The target is a DUF721 domain-containing protein from an Actinomycetota bacterium, and the sequence used here may cover just one domain. Its binding site lies near the N-terminus, where a loop and the helical surface after it present leucines, an isoleucine and a tyrosine alongside several polar side chains.

Target sequence: MEMLGQTLKETLEKIGLEITYEVNLLQTKWEEVVGKNAAKNSRPMTIKNRILIVETSSPAWSHRLTMMKKEILDKAIVGEEKLKDVRFTASLPTKKAINS

Starting design, an 88-residue minibinder: HNFSPRERRRRIRYNRLAIRTIKILMRQLRREYRRYMRAARRREEENGDAAAEIAEEAKAYKKRYKQQMHALKNLRRSARRKLFDALN

Here is the predicted structure of the unmutated complex.
Amino acid sequence: MEMLGQTLKETLEKIGLEITYEVNLLQTKWEEVVGKNAAKNSRPMTIKNRILIVETSSPAWSHRLTMMKKEILDKAIVGEEKLKDVRFTASLPTKKAINS
Amino acid sequence: HNFSPRERRRRIRYNRLAIRTIKILMRQLRREYRRYMRAARRREEENGDAAAEIAEEAKAYKKRYKQQMHALKNLRRSARRKLFDALN
Repeated sequence: MEMLGQTLKETLEKIGLEITYEVNLLQTKWEEVVGKNAAKNSRPMTIKNRILIVETSSPAWSHRLTMMKKEILDKAIVGEEKLKDVRFTASLPTKKAINS
Repeated sequence: HNFSPRERRRRIRYNRLAIRTIKILMRQLRREYRRYMRAARRREEENGDAAAEIAEEAKAYKKRYKQQMHALKNLRRSARRKLFDALN
């Protein structure tokens, strides 16, 4: 069975958008990957060396999602090349006092 | 913003190419999707005993199509924004 969009990777890579596309795709399907509550408290931000970097709303969420790493990697399908790993880091909230 | 003239020209050229390329990819993805769905409908009609399974596969395929199309639209929107910024 042919996978939808199998030829997109090469073309997007040629114009430097393949990683950005994969991140956007994961963001679009993130609730499917981690579940509703976790999706409200986390967001895929970038992929570096096939490692997905996910920001979370708190250290507690980072810990919870790290314990689910295997399930997340199995569901985070963005193309033929699998992600090697996923890492979670709690980001500091953006505050109005940092408006410069 | 603070782009040198050389950097501005590079950003304009790149984002115009990106927008055109993304549009081509969206068209290709749509053609792939339509081809699959026509074939799935024929398989469903020809294989009554397996019709429910075929319909579930088509539903999953449609979901993947919508997800990939949405991601491409986000890329196009970003490229359009960057092009606008470089032109102004």

All structures and binding effects described here are computed, and none has been tested in an experiment.

The binder meets the target with two helices. Helix 1 lies against target Leu4, Leu8, Thr11, Leu12 and Ile15. Helix 2 also reaches target Leu4 and Leu12, and runs along the target surface from Thr20 to Glu32. Each step mutates the current lead, the best design so far, and is compared with it.

Step 1, p.Ala18Ser in helix 1, is expected to give a weaker binder. Alanine and serine both just graze target Ile15 and Leu17. The contacts show no clear difference, though a hydroxyl may be unwelcome beside these hydrophobic side chains.

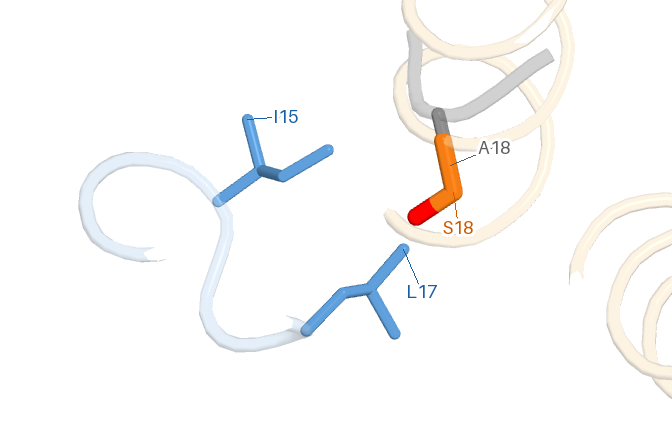
Binder p.Ala18Ser beside target Ile15 and Leu17, with the old side chain in gray, the new one in orange and target residues in blue. Dashes in these pictures mark polar contacts in a single prediction; the discussion ignores those that don't recur across predictions.

Step 2 pairs p.Lys63Glu with p.Gln67Glu in helix 2, and a weaker binder is expected. In the current lead, Lys63 forms a salt bridge with target Glu32, while Gln67 hydrogen-bonds to that glutamate and rests on target Thr28. The variant cannot be placed reliably, plausibly because both new carboxylates would repel the target's.

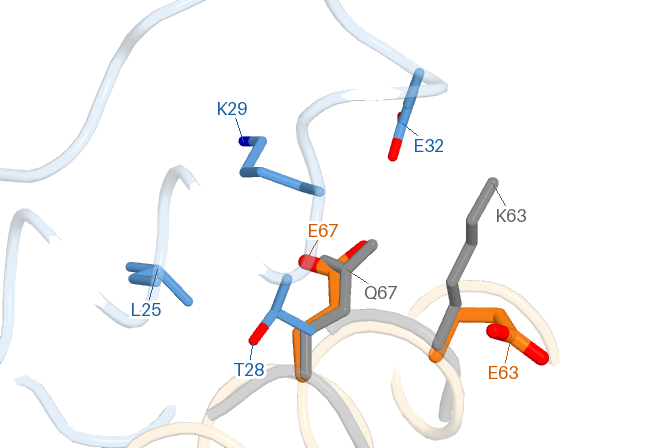
Binder p.Lys63Glu and p.Gln67Glu with target Leu25, Thr28, Lys29 and Glu32.

Step 3 makes p.Tyr65Asn in helix 2 and is expected to yield a much weaker binder. The tyrosine only brushes target Leu4, yet without it the model finds no dependable binding position. So slight a contact does not explain the loss; the ring may support the binder's own fold.

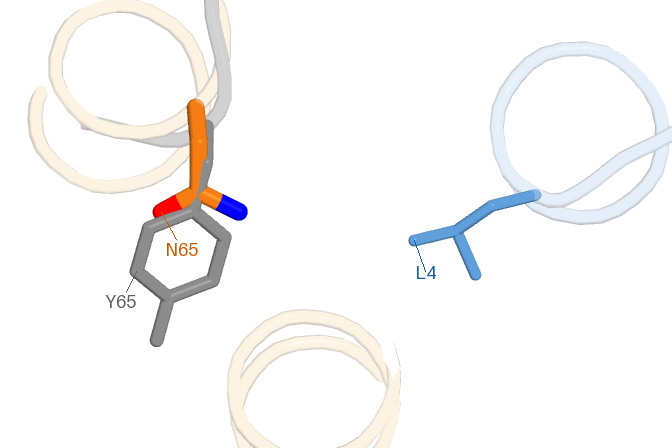
Binder p.Tyr65Asn near target Leu4.

With p.Tyr14Ser and p.Ala71Met, the step 4 design is expected to be a much weaker binder. Tyr14 in helix 1 hydrogen-bonds to the backbone of target Ile15, and Ala71 in helix 2 nestles among target Tyr21, Asn24 and Leu25. The variant's placement is uncertain. Serine may be too short for the bond, methionine too large for the space, or both.

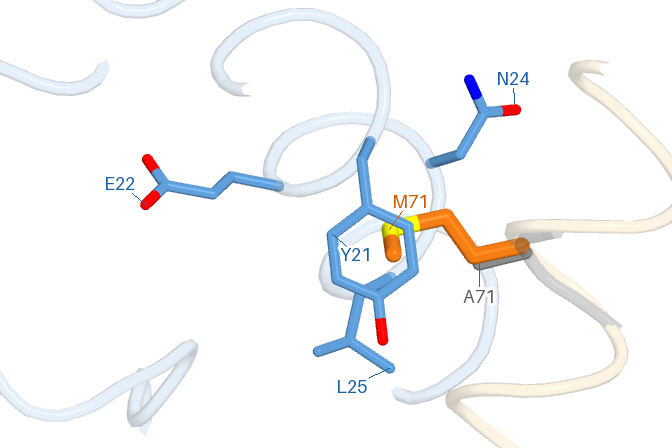
Binder p.Ala71Met, overlaid on the earlier design's pose, with target Tyr21, Asn24 and Leu25.

Step 5 introduces p.Leu29Ser in helix 1, for what is expected to be a weaker binder. The leucine lies against target Leu4, whereas serine makes no lasting contact, and binder Gln68 also loses its packing there. This suggests that the leucine helps hold the target's N-terminal loop in place.

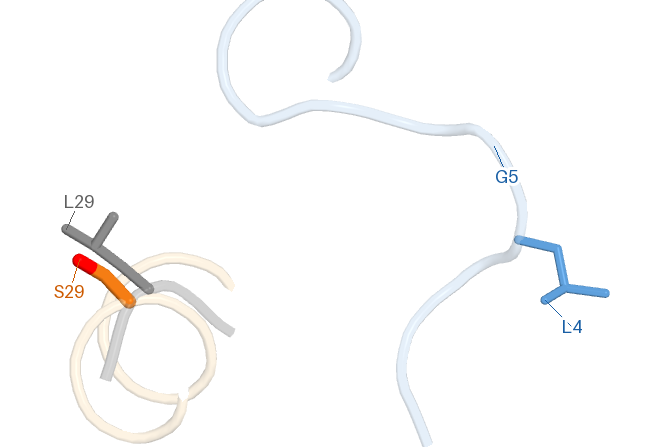
Binder p.Leu29Ser beside target Leu4 and Gly5.

Step 6 combines p.Leu17Ile and p.Leu75Lys, and the expectation is a much weaker binder. Binder Leu17 in helix 1 only skims target Ile15, but Leu75 in helix 2 sits against target Leu12, Thr20 and Tyr21. No reliable complex emerges. Burying a charge in that largely nonpolar patch is the likelier cause, although the mutations are not tested separately.

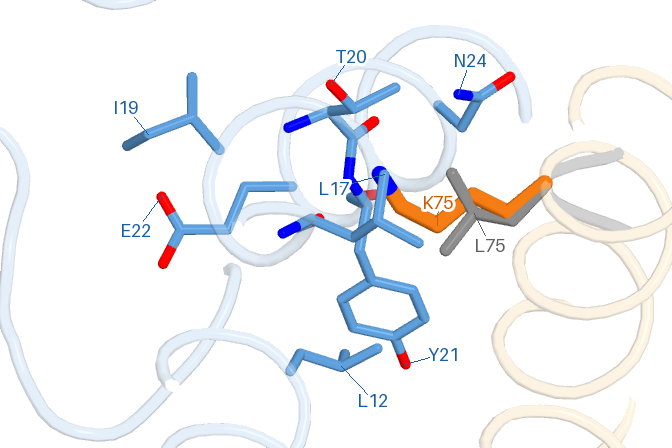
Binder p.Leu75Lys, overlaid on the earlier design's pose, among target Leu12, Leu17, Thr20 and Tyr21.

In step 7, p.Ile22Val and p.Ser78Gln are expected to make a much stronger binder. In helix 1, valine gives up isoleucine's faint contact with target Leu17. In helix 2, where serine had no steady partner, the longer glutamine reaches target Asn24 and forms a hydrogen bond. That bond is an appealing explanation, but the gain belongs to the pair, and both mutations pass into the current lead.

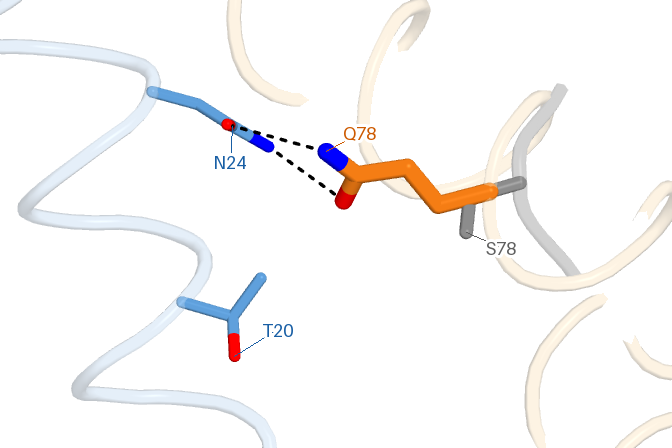
Binder p.Ser78Gln with target Thr20 and Asn24.

Step 8, p.Tyr61Phe in helix 2, is expected to produce a stronger binder. Either ring lies against target Leu4, although binder Glu32 now stops packing there. Removing the hydroxyl may better suit this hydrophobic contact while preserving the ring's shape. The current lead takes on Phe61.

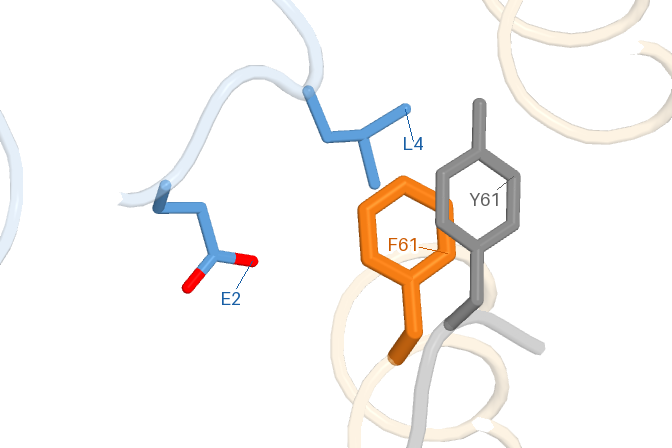
Binder p.Tyr61Phe beside target Glu2 and Leu4.

Step 9 brings p.Leu17Phe and p.Phe61Ser, and the result is expected to be a weaker binder. The new Phe17 settles against target Ile15, but Ser61 leaves target Leu4, as does the packing from binder Gln68. Hydrogen bonds from binder Glu32 to target Gly5 and from binder Gln67 to target Glu32 also disappear. New packing by binder Glu32 and Tyr36, against target Leu4 and Met1 respectively, apparently fails to compensate.

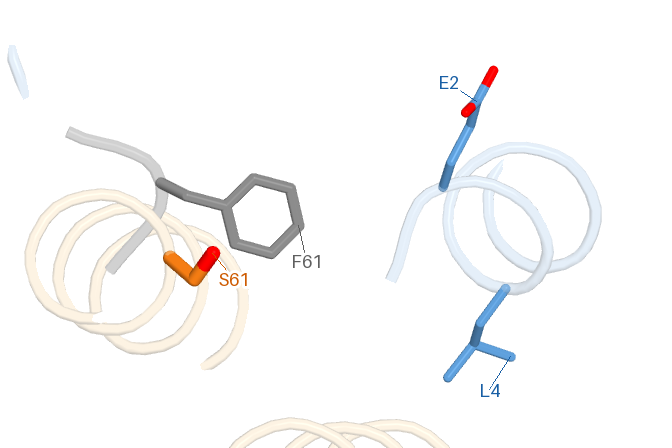
Binder p.Phe61Ser beside target Glu2 and Leu4.

For step 10, p.Phe61Tyr with p.Gln68Met, a much weaker binder is expected. Both helix 2 positions lose their hold on target Leu4, and methionine merely grazes target Leu8. The binder shifts, separating its Asn74 and Gln78 from target Asn24 and its Leu75 from target Leu17. Undoing step 8 probably accounts for some of the loss, and removing the Gln68 amide may add to it.

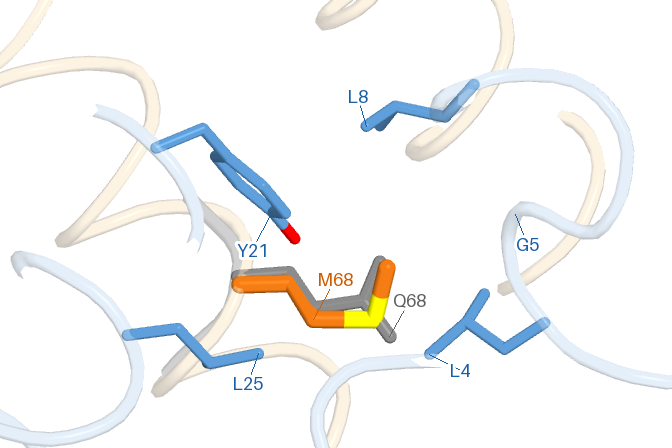
Binder p.Gln68Met among target Leu4, Gly5, Leu8, Tyr21 and Leu25.

The step 11 variant, carrying p.Gln28Leu and p.Phe61Met, is expected to be a weaker binder. In helix 1, position 28 trades a glancing contact with target Thr7 for packing against target Leu4, while Met61 turns from Leu4 to target Met1. Binder Tyr33 also meets Met1. Binder Glu32 swaps its bond to target Gly5 for packing against Leu4, which binder Gln68 loses. A flexible methionine may seat this loop less well than a ring does.

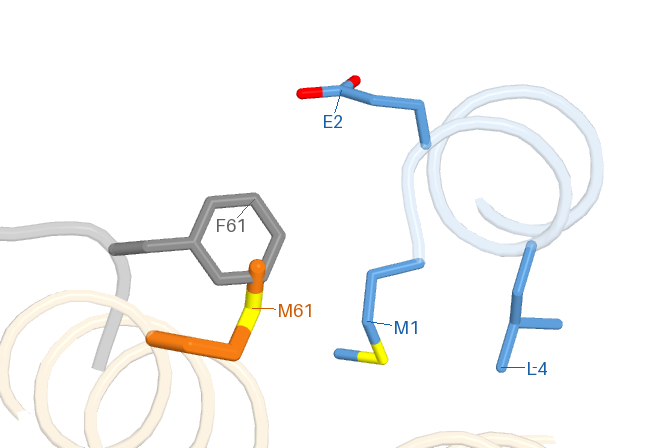
Binder p.Phe61Met with target Met1, Glu2 and Leu4.

Step 12 applies p.Arg77Ala and p.Ala79Thr to helix 2 and is expected to give a stronger binder. Position 77 has no steady target contact before or after. Threonine, unlike the alanine it replaces, reaches target Leu17, while binder Leu75 loses contact with target Tyr21. The added packing may help, as may alanine's preference for helices, and both mutations join the current lead.

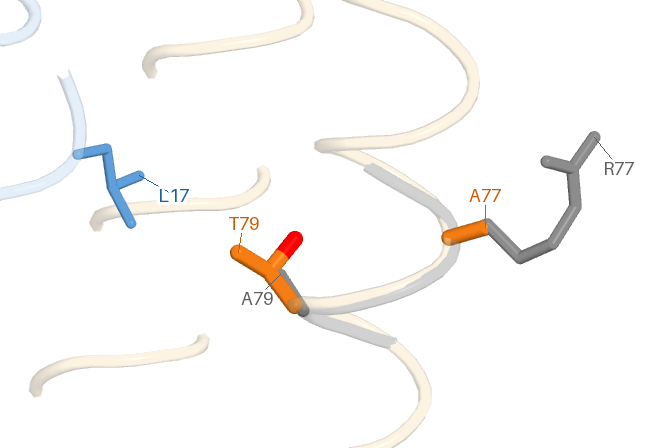
Binder p.Arg77Ala and p.Ala79Thr with target Leu17.

In step 13, p.Leu29Lys and p.Gln68Ser are expected to make a much weaker binder. Both original residues lie against target Leu4, and Gln68 also hydrogen-bonds to its backbone. Lysine only brushes target Leu8, and serine bonds to target Tyr21 instead. Binder Phe61 and Glu32 lose target Leu4 and Gly5 respectively, suggesting that the contacts on this loop depend on one another.

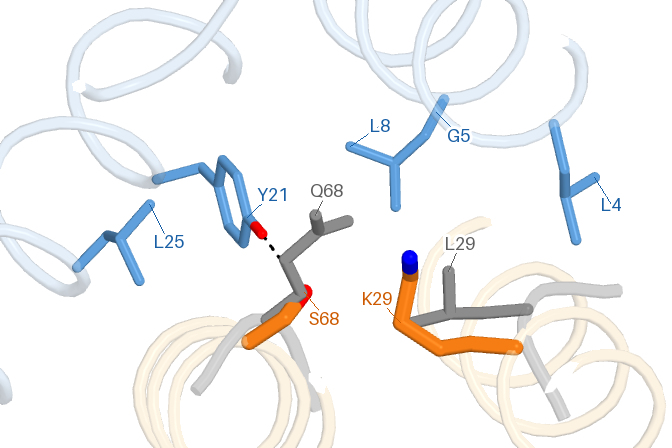
Binder p.Leu29Lys and p.Gln68Ser among target Leu4, Gly5, Leu8 and Tyr21.

Step 14 is p.Ala18Phe, and a weaker binder is expected. The ring makes fuller contact with target Ile15 and Leu17 than alanine does, but binder Tyr14 loses its backbone bond to Ile15 and binder Thr79 comes away from Leu17. Taken with step 1, this suggests that the position suits a side chain both small and nonpolar.

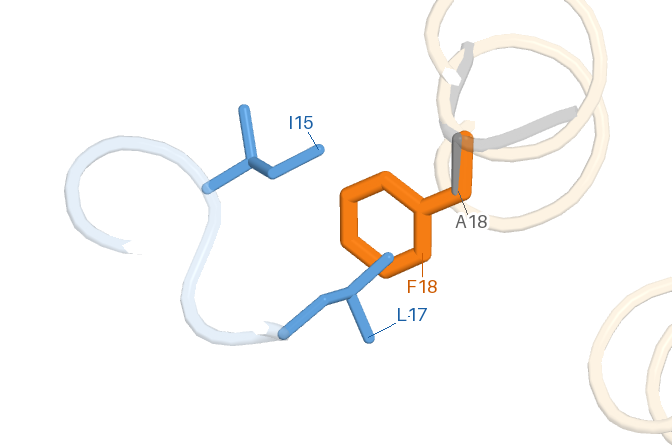
Binder p.Ala18Phe beside target Ile15 and Leu17.

With p.Glu56Ala and p.Asn74Ala in helix 2, the step 15 design is expected to be about as strong a binder as the current lead. Position 56 has no lasting target contact either way, and Ala74 rests on target Asn24 as asparagine does. Neither polar group appears essential, and the mutations are not carried forward.

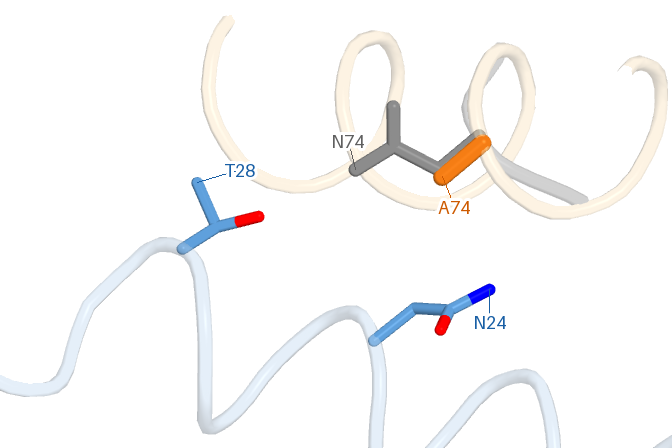
Binder p.Asn74Ala with target Asn24 and Thr28.

Step 16 puts p.Leu29Asp and p.Glu32Gly into helix 1, giving what is expected to be a much weaker binder. Aspartate still meets target Leu4 but sets a charge against it, and glycine loses the bond to the backbone of target Gly5. The binder shifts, and its Gln68 and Thr79 no longer pack against target Leu4 and Leu17 respectively. Glycine may also loosen the helix.

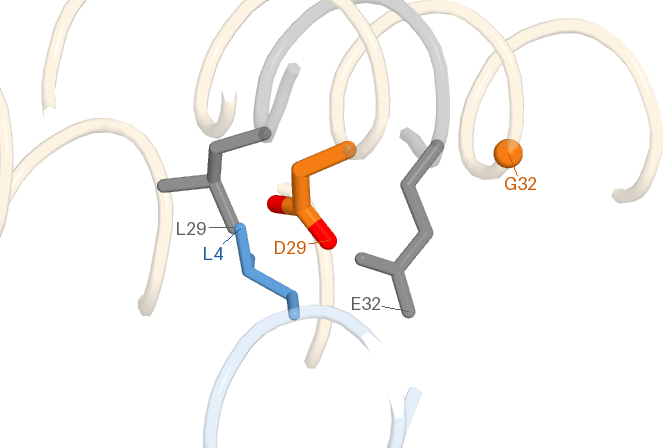
Binder p.Leu29Asp and p.Glu32Gly near target Leu4, with the old binder overlaid on the new pose.

Step 17 joins p.Arg64Tyr and p.Leu75Tyr in helix 2, and a much weaker binder is expected. In the current lead, Arg64 lies against target Met1, and Leu75 against target Leu17 and Thr20. The variant has no trustworthy pose. A bulky ring may not fit at position 75, though the mutation at 64 could also be responsible.

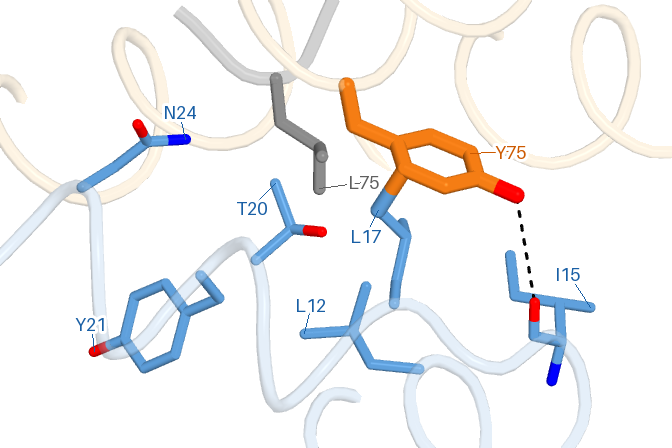
Binder p.Leu75Tyr among target Leu12, Leu17, Thr20 and Tyr21.

The best design overall comes from step 12 and carries p.Ile22Val, p.Tyr61Phe, p.Arg77Ala, p.Ser78Gln and p.Ala79Thr. It is expected to be a much stronger binder than the starting design, and its interface is modelled with confidence.

Final sequence: HNFSPRERRRRIRYNRLAIRTVKILMRQLRREYRRYMRAARRREEENGDAAAEIAEEAKAFKKRYKQQMHALKNLRAQTRRKLFDALN

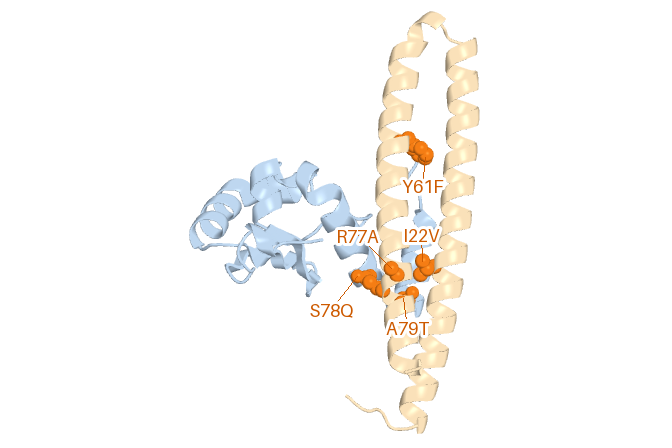
The final complex, with the target in pale blue, the binder in pale orange and side chains that differ from the start as orange spheres.

The predictions favor a binder that surrounds target Leu4 with leucine at position 29, phenylalanine at 61 and glutamine at 68, while binder Gln68 and Glu32 hydrogen-bond to the loop's backbone. Around target Ile15 and Leu17, they favor the binder's hydrogen-bonding Tyr14, small Ala18, aliphatic Leu75 and compact Thr79. Further along, the preferred binder keeps Ala71 small, offers Gln78 to target Asn24, and meets target Glu32 with positively charged Lys63 and the amide of Gln67. Many of these preferences rest on paired mutations and are correspondingly less certain.

The predictions disfavor polar or charged replacements for binder Leu29, lysine or tyrosine at 75, acids facing target Glu32, and asparagine in place of binder Tyr65. They also caution against added bulk that gains a local contact while displacing existing hydrogen bonds and packing.